User: The target is bS6, a protein of the small ribosomal subunit, here from an unclassified member of Candidatus Gracilibacteria; the sequence may be one domain of it. The binder is a minibinder of 87 residues.
Target sequence: MRQYELMMIVDPSLSAEDRTALVSEIETELSNVGAKIVETNHPGERELAYKIRGSLQGYYLLYTLEKESGDFLEAVKTFNIKPSIWRFMFVRTDA
Starting binder sequence: SSEYMVIAIRRDGNNVYVVVQVDKKYIVIKIKLDKNGKIDESKIEIYYTKSEKDAYKLVKKAKKKINKKDRLDILELIFGILDELQQ

Here is the predicted structure of the unmutated complex.
């Protein structure tokens, strides 16, 4: 069992309804790749250190994950095609 | 774009080391903090290594973990650096 974090920056202009739908899609994809969400601590809207898509604001999502083995490749593919996901990064935290 | 995973974030004094896996390659990004604890962007060093083992040799003396709040700031900087390296 490995521990990870997933940090994401999503479009801060999403309506609450659209953001809820996006979060549901993200969590479904994490389940599809065998990741278990252990903790969710979303910082929310936050000032960026540099512009992304012309914006100095982003909406941050932070997941704490457990995953037995394998990779996140299928999740990466899914996240890359969603225009509202501006950035994401998986971080291994148990090493 | 490219798939990145941060596999370690460690601190030794005012030096923060971030080990990033890009496919089967490993880079180490060394970030220096100034006397006020702020990131000195003029002193960012990037090391390319042949293996995970070699990457960890560069950071083996950096034993301190980074708290979650500071980790967010560091990861945001890492996004910018990796965007610039990706050609």
């Amino acid at each position: 069992m490995r521990q990870y974090e997933l940090m994401m920056i999503v479009d801060p202009s999403l309506s609450a309804e659209d953001r809820t739908a996006l979060v549901s899609e993200i969590e479904t994809e994490l389940s599809n790749v065998g990741a278990k969400i252990v903790e969710t601590n979303h910082p929310g809207e936050r000032e960026l250190a540099y512009k992304i898509r012309g914006s100095l604001q982003g909406y941050y999502l932070l997941y704490t994950l457990e995953k037995e083995s394998g990779d996140f490749l299928e999740a990466v593919k899914t996240f890359n095609i969603k225009p509202s996901i501006w950035r994401f990064m998986f971080v291994r935290t148990d090493a | 774009s490219s798939e990145y995973m941060v596999i370690a974030i460690r601190r030794d004094g005012n030096n923060v080391y971030v080990v990033v896996q890009v496919d089967k390659k490993y880079i180490v990004i060394k970030i220096k903090l100034d006397k006020n604890g702020k990131i000195d962007e003029s002193k960012i060093e990037i090391y390319y290594t042949k293996s995970e083992k070699d990457a960890y040799k560069l950071v083996k003396k950096a034993k301190k973990k980074i708290n979650k709040k500071d980790r967010l700031d560091i990861l945001e900087l890492i996004f910018g650096i990796l965007d610039e390296l990706q050609q």
What does the site look like?

Expert: It is mostly a strand surface. Target residues Tyr4, Met7, Ile9, Phe88, Met89, Phe90 and Val91 give it a greasy face, with Glu5, Arg87 and Arg92 adding charge. Beside it lie the helix residues Leu73, Val76 and Asn80, and loops that carry Leu48, Ala49, Tyr50, Asp71 and Phe72. The binder lays its first strand and its second helix on this surface. Structures and binding effects alike are computational predictions here, not laboratory measurements.

User: The first step combines three substitutions: Ser1 to Thr, Met5 to Phe and Arg71 to Tyr. What happens?

Expert: Predicted affinity falls, so the starting design stays the working design. Binder Arg71, on the second helix, forms a salt bridge with target Glu5; Tyr71 offers a hydrogen bond and some packing instead. On the first strand, Met5 lies against target Tyr4, Phe72 and Phe90, and Phe5 loses Phe72. Residue 1 stays at the margin, near target Asn80. Losing the positive charge opposite Glu5 may contribute, but the three changes can't be separated.

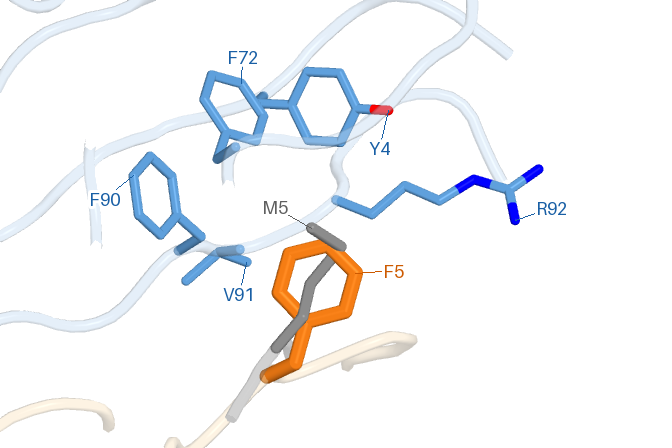
Met5 to Phe, with the old side chain in gray, the new one in orange and target residues Tyr4, Phe72, Phe90, Val91 and Arg92 in blue. These views use one predicted model apiece and draw its polar contacts as dashes; a bond that most other predictions lack is treated as absent in the text.

User: Next, Ala8 to Leu, Leu75 to Ala and Asp83 to Asn, again on the starting design?

Expert: The modelled interaction gets much weaker, and none of the three is kept. In the working design, Ala8 sits lightly beside target Arg92, Leu75 packs against Met7 and Val91, and Asp83 pairs its negative charge with Arg87. The model doesn't settle on a reliable arrangement for the variant, so its new contacts can't be read. Removing the charge that faces Arg87 may be part of the problem.

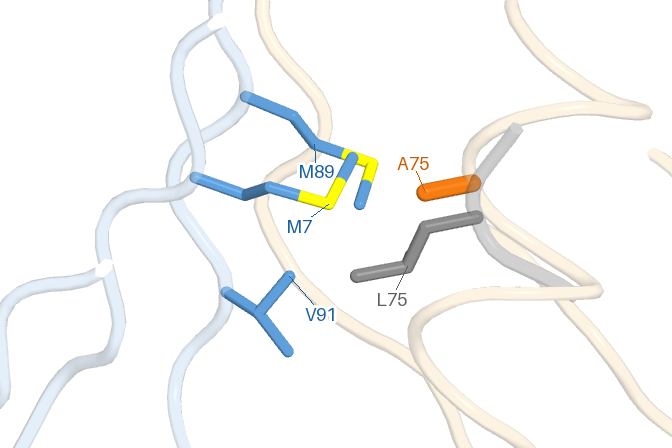
Leu75 to Ala, with target residues Met7, Met89 and Val91.

User: What about Ser1 to Asp together with Glu45 to Lys?

Expert: Predicted affinity stays about level, and the working design is unchanged. Ser1 only brushes target Asn80, whereas Asp1 makes a hydrogen bond to it. Residue 45 has no lasting contact with the target either before or after, even though its charge is reversed. One more polar contact at the edge of the site seems to add little.

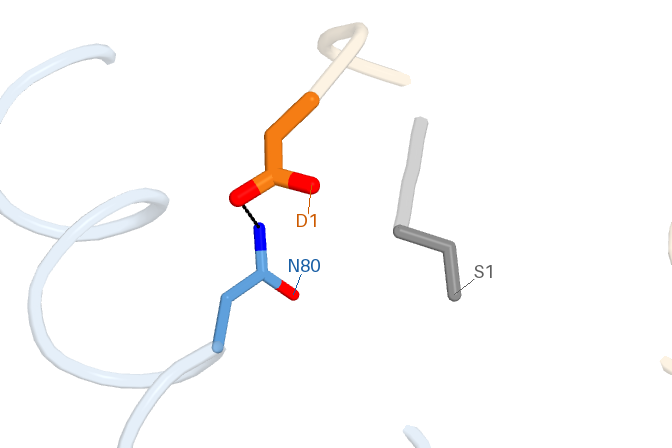
Ser1 to Asp beside target residue Asn80, with the old binder laid onto the new pose.

User: The following step is Glu3 to Gln with Arg71 to Glu. That puts a negative charge near target Glu5. Does it matter?

Expert: The pair leaves predicted binding roughly where it was, so neither substitution is carried forward. Gln3 keeps Glu3's packing on target Val76. Glu71 replaces a salt bridge with two like charges near each other, but binder Lys68 turns from target Glu39 to Glu5 and forms a salt bridge there. Binder Ile7 and Glu52 also pick up contacts with Arg92. Lys68 may be making up for the charge lost at position 71.

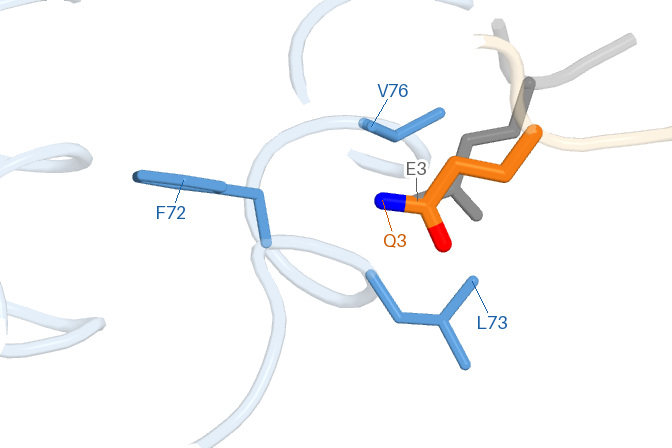
Glu3 to Gln, with target residues Phe72, Leu73 and Val76.

User: Now a single substitution, Val6 to Ile, in the middle of the first strand?

Expert: There is no real change in predicted affinity, and Val6 stays for now. Both side chains pack against target Met89 and Val91, and the strand keeps its backbone-to-backbone hydrogen bonds with Phe90 and Arg92. Nearby, binder Tyr4 gains contact with Met89 while Ile78 loses it. The two side chains are both nonpolar and differ little in size, which fits so small an effect.

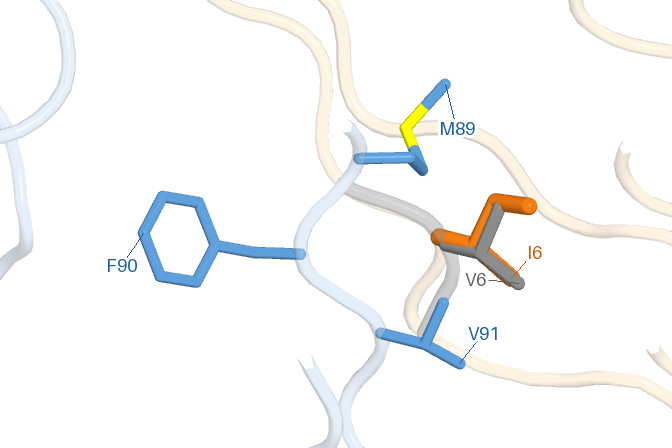
Val6 to Ile, with target residues Met89, Phe90 and Val91.

User: And Asp73 to Glu with Leu82 to Tyr, both on the second helix?

Expert: The modelled interface neither improves nor deteriorates noticeably, so the working design stands. Asp73 has a salt bridge with target Arg46 that Glu73 doesn't keep, and Leu82's faint contact with Met89 disappears in Tyr82. Binder Lys68 also leaves Leu62, while Tyr4 and Leu75 now pack on Met89. The added nonpolar contacts may offset the lost salt bridge.

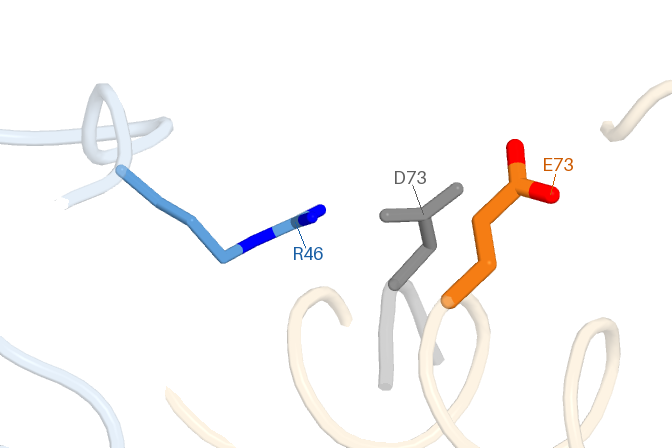
Asp73 to Glu, with target residue Arg46.

User: Then Glu3 to Tyr, on its own, in the loop ahead of the first strand?

Expert: This one is predicted to boost binding, and Tyr3 joins the working design. Glu3 packs only on target Val76; Tyr3 reaches Phe72, Leu73 and Val76, and the neighboring Tyr4 of the binder gains Met89. Because nothing else changes, the gain belongs to this substitution. A large aromatic side chain probably suits this greasy patch better than a charged one.

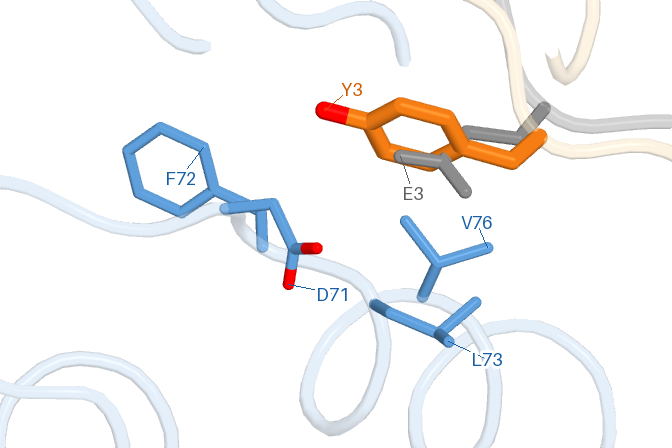
Glu3 to Tyr, with target residues Asp71, Phe72, Leu73 and Val76.

User: With Tyr3 in place, what do Tyr48 to Phe and Gly80 to Phe do?

Expert: Predicted affinity rises again, and both substitutions are carried forward. Residue 48 has no steady contact with the target in either form. Gly80, on the second helix, gives a hydrogen bond from its backbone to target Tyr50, and Phe80 swaps that for side-chain packing on the same tyrosine. Binder Glu41 now hydrogen-bonds to Tyr50, while Glu76 gains packing on Tyr60 but lets go of Leu48 and Ala49. An aromatic partner for Tyr50 is a likely source of the gain, though the two changes come together.

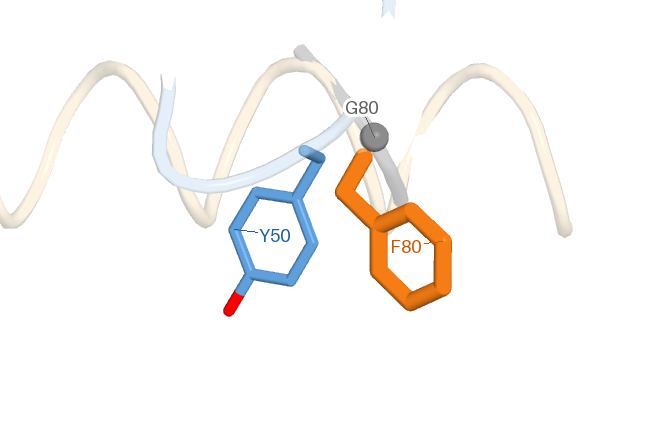
Gly80 to Phe, with target residue Tyr50.

User: The next step returns to the first strand: Met5 to Glu, along with Val6 to Ile. How does that pair do?

Expert: The modelled interaction gets stronger, and both substitutions enter the working design. That isn't obvious from position 5, where Glu5 of the binder keeps Phe90 but gives up target Tyr4 and Phe72. Ile6 holds the same contacts as Val6. Binder Tyr3, however, now packs on Asp71 and hydrogen-bonds to the backbone of Phe72. That firmer hold may help. Val6 to Ile alone made no difference on an earlier design, so Glu5 or the combination may matter more, but Glu5 isn't tested alone.

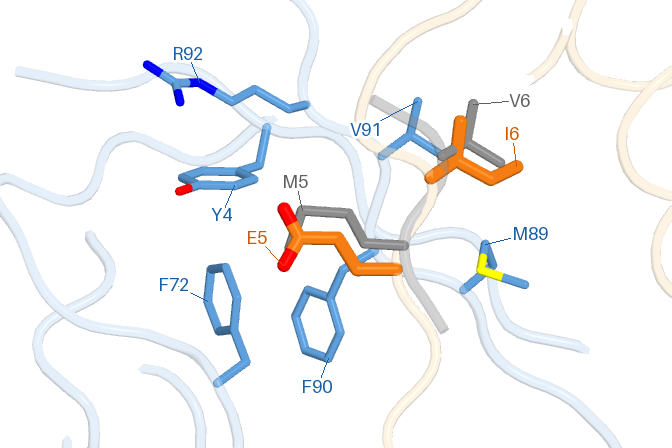
Met5 to Glu and Val6 to Ile, with target residues Tyr4, Phe72, Met89, Phe90, Val91 and Arg92.

User: Now two leucines on the second helix become polar: Leu72 to Gln and Leu75 to Thr. What is the effect?

Expert: The modelled interface improves, and Gln72 and Thr75 are kept. Gln72 still packs on target Met7. Thr75 keeps Met7 and Met89 but drops Val91, which binder Arg71 now covers along with Thr93. There are losses too: Lys65's hydrogen bond to the backbone of Thr93, Lys68's salt bridge with Glu39 and Phe79's packing on Met7. The smaller Thr75 may leave room for Arg71, but neither substitution is isolated.

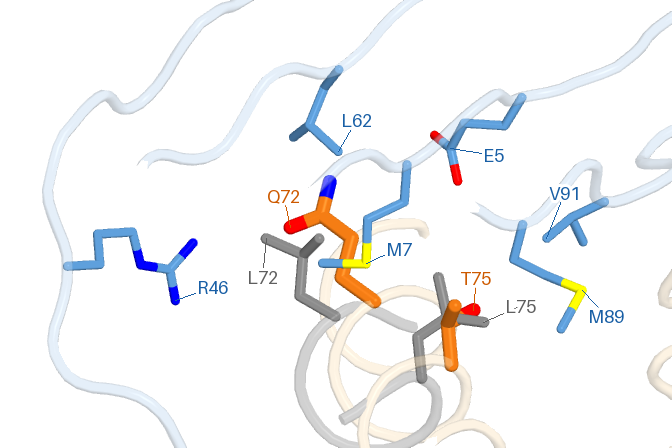
Leu75 to Thr and Leu72 to Gln, with target residues Glu5, Met7, Arg46, Leu62, Met89 and Val91.

User: What if position 75 becomes large and nonpolar again, with Thr75 to Met plus Leu77 to Met?

Expert: Predicted affinity drops sharply, so Thr75 and Leu77 remain. Met75 does gain target Val91, but Arg71 loses it, and Met77 no longer has the packing on Tyr50 that Leu77 provides. Elsewhere, Tyr3's hydrogen bond to the Phe72 backbone goes, and Glu76 trades its hydrogen bond to Tyr60 for a salt bridge with Arg46. New contacts from Arg10 and Gln72 don't rescue the variant. The bulkier Met75 may crowd Arg71, though the pair can't be untangled.

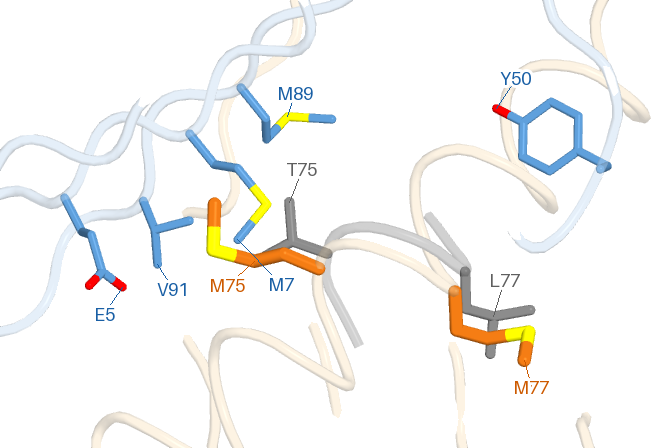
Thr75 to Met and Leu77 to Met, with target residues Glu5, Met7, Tyr50, Met89 and Val91.

User: The next step has three parts: Ser2 to Pro, Val59 to Leu and Phe79 to Met. Where does it land?

Expert: Predicted affinity increases, and all three become part of the working design. Phe79 lies over target Ile9, Arg87, Phe88 and Met89; Met79 covers the same four and adds Met7. Pro2 stays on the fringe near Val76 and Asn80, as Ser2 does, and residue 59 has no steady contact in either form. Binder Thr75, Glu76 and Asp83 also gain packing, on Val91, Tyr50 and Arg87 respectively. Methionine's flexible, nonpolar chain may suit this patch, but the credit can't be assigned to it alone.

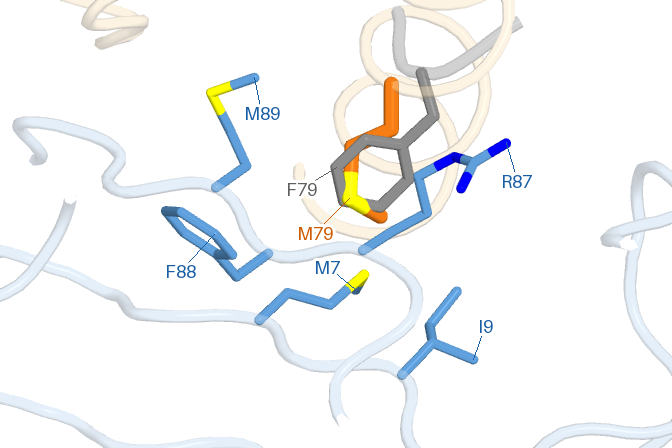
Phe79 to Met, with target residues Met7, Ile9, Arg87, Phe88 and Met89.

User: On that design, how about Arg71 to Ile, Glu76 to His and Leu82 to Phe?

Expert: This trio is predicted to diminish binding severely, and none of it is adopted. Ile71 keeps target Thr93 but loses Val91 and the salt bridge with Glu5. His76 still packs on and hydrogen-bonds to Tyr60, and it gains Met7, yet it gives up Tyr50 and Ala49, including a hydrogen bond to Ala49's backbone. Leu77 loses Tyr50 as well, while Phe80 finds Leu48 and Ile52. Position 82 stays marginal, near Met89. Losing the charge that pairs with Glu5 is a plausible contributor.

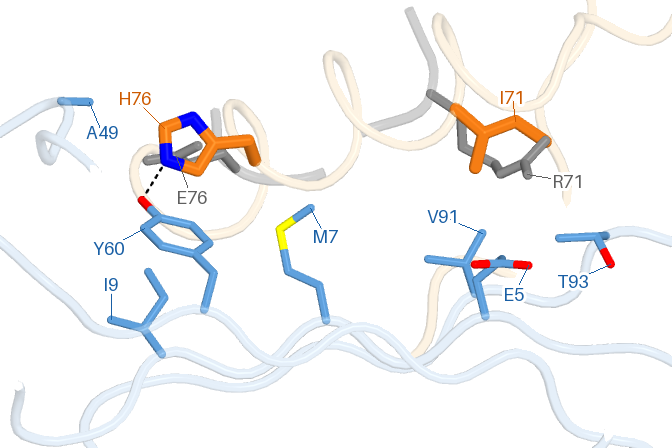
Glu76 to His and Arg71 to Ile, with target residues Glu5, Met7, Ile9, Ala49, Tyr60, Val91 and Thr93.

User: And two aspartates, Arg71 to Asp and Phe80 to Asp?

Expert: The modelled interface deteriorates badly, and the working design keeps Arg71 and Phe80. Arg71 pairs with target Glu5 and packs on Val91 and Thr93, while Phe80 packs on Tyr50. The variant's predicted arrangement is too uncertain to show what replaces those contacts. Asp71 would bring a negative charge toward Glu5, and Asp80 has no aromatic ring to offer Tyr50; either could hurt.

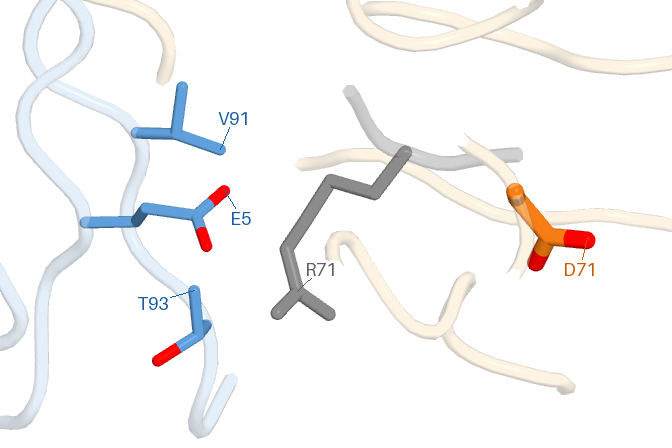
Arg71 to Asp, with target residues Glu5, Val91 and Thr93 and the variant laid onto the earlier design's pose.

User: Next, Tyr3 goes back to Glu, and Ile6 becomes Leu. What then?

Expert: Predicted binding becomes far weaker, so Tyr3 and Ile6 stay. Glu3 holds on to target Leu73 and Val76 but loses Asp71 and Phe72, including the hydrogen bond to Phe72's backbone. Leu6 keeps both its packing and its backbone hydrogen bonds. Further along, Glu76, Met79 and Asp83 lose packing on Tyr50, Ile9 and Arg87, and a new backbone hydrogen bond from Ser1 to Asn80 doesn't compensate. The likelier culprit is Glu3, whose charge suits the greasy patch poorly, but Leu6 isn't cleared.

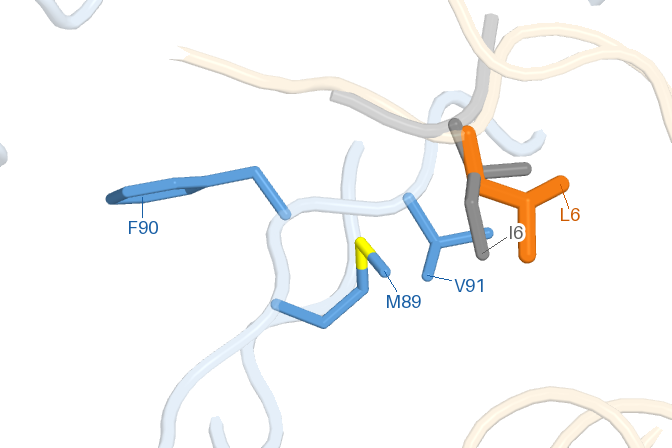
Ile6 to Leu, with target residues Met89, Phe90 and Val91.

User: What about Ile7 to Asp, Arg10 to Tyr and Arg71 to Ala?

Expert: Predicted affinity decreases, and all three are left out. Ala71 has no steady contact, so the salt bridge with target Glu5 and the packing on Val91 and Thr93 both go. Tyr10 loses the hydrogen bond that Arg10 makes to the backbone of Ala95. Asp7 only grazes Arg92, where Ile7 lightly touches Ala95 too, and Glu76 loses Tyr50. Alanine is small and uncharged, so it can't replace Arg71, though the other two changes may also cost something.

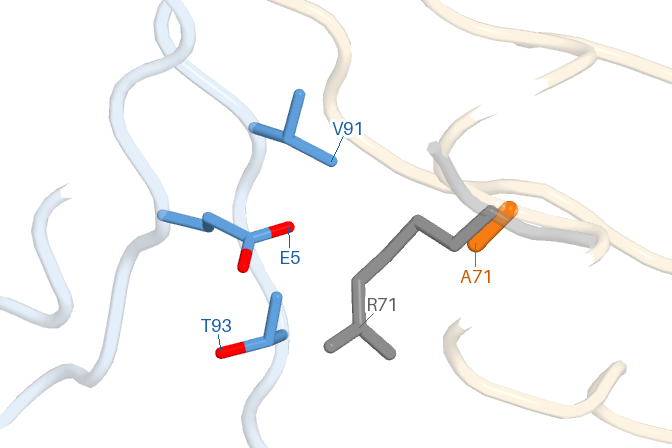
Arg71 to Ala, with target residues Glu5, Val91 and Thr93.

User: Another three: Tyr3 to His, Arg71 to Phe and Asp83 to Asn?

Expert: The modelled interaction gets far weaker, and the working design is untouched. His3 keeps target Leu73 and Val76 but loses Asp71 and Phe72, with the hydrogen bond to the latter's backbone. Phe71 packs on Glu5 and Val91 but can't form the salt bridge, and it drops Thr93. Asn83 is left with only a light touch on Arg87. Thr75 and Glu76 also lose Val91 and Tyr50. Two salt bridges vanish at once, which may explain much of the fall.

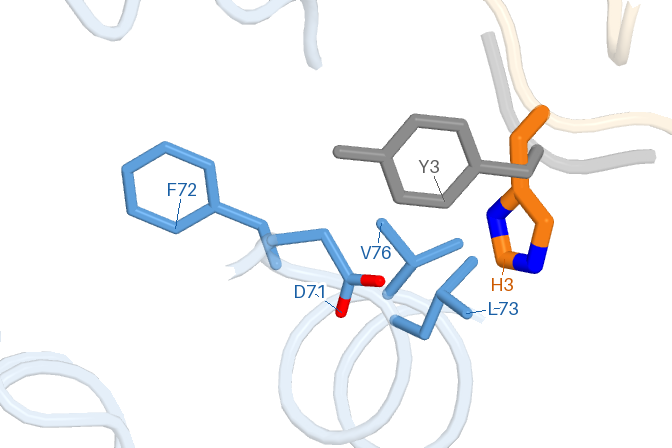
Tyr3 to His, with target residues Asp71, Phe72, Leu73 and Val76.

User: And Val19 to Ile, on the second strand?

Expert: Predicted affinity barely moves, and Val19 is retained. Neither side chain has a steady contact with the target, and no other contact shifts. With a small nonpolar change away from the interface, little effect is unsurprising.

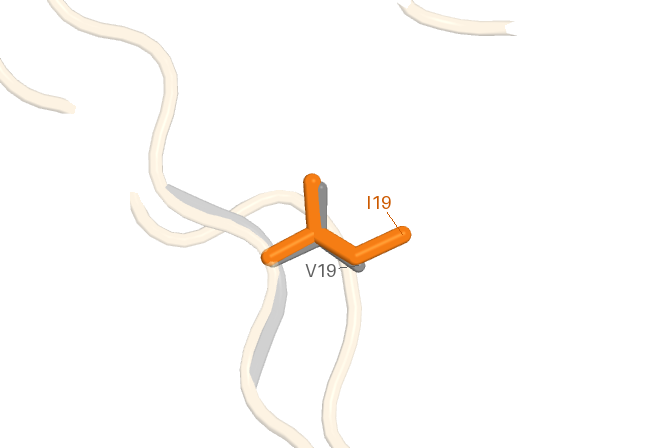
Val19 to Ile, with no target residue close enough to be drawn.

User: Which design comes out on top, then?

Expert: The best is the one formed when Pro2, Leu59 and Met79 join the working design. It also carries Tyr3, Glu5, Ile6, Phe48, Gln72, Thr75 and Phe80. Its predicted affinity is far higher than the starting design's, and its modelled interface is confident. Whether it binds in reality is unknown.
Final binder sequence: SPYYEIIAIRRDGNNVYVVVQVDKKYIVIKIKLDKNGKIDESKIEIYFTKSEKDAYKLLKKAKKKINKKDRQDITELIMFILDELQQ

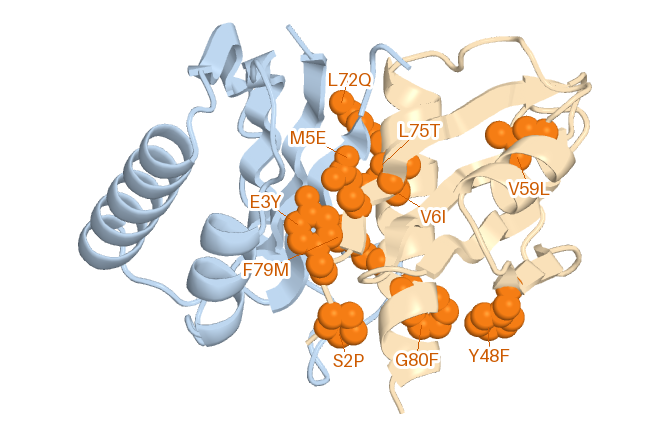
The whole final complex, with the target in pale blue, the binder in pale orange and the side chains that differ from the start as orange spheres.

User: So what does this target want from a binder?

Expert: The predictions favor a large aromatic at position 3, against target Phe72, Leu73 and Val76. Tyrosine is the best-supported choice because it gains on its own, while the steps that replace it with Glu or His both lose. Position 6 wants a nonpolar side chain on Met89 and Val91, with valine and isoleucine about equal. Glu5 of the binder is favored only as part of a pair, and its contacts don't explain why.

On the second helix, Arg71 looks valuable for its charge opposite target Glu5 and its reach to Val91 and Thr93. Tyr, Ile, Asp, Ala and Phe all appear there in losing steps; Glu is tolerated once, on an early design where Lys68 takes over the pairing. Asp83 plays the matching role opposite Arg87, and both steps that make it Asn lose heavily. Glu76, which serves Ala49, Tyr50 and Tyr60, also seems worth keeping.

Between these charges, the predictions favor Phe80 on Tyr50, a flexible nonpolar Met79 over the Met7, Ile9 and Met89 patch, and modest Gln72 and Thr75 rather than more bulk. Each of these arrives with other changes, so the support is weaker. What to avoid is a charge in the greasy patch at position 3, the loss of charges that pair with Glu5 or Arg87, and a large side chain at 75 that may crowd Arg71. Substitutions away from the contact surface, such as the one at position 19, promise little.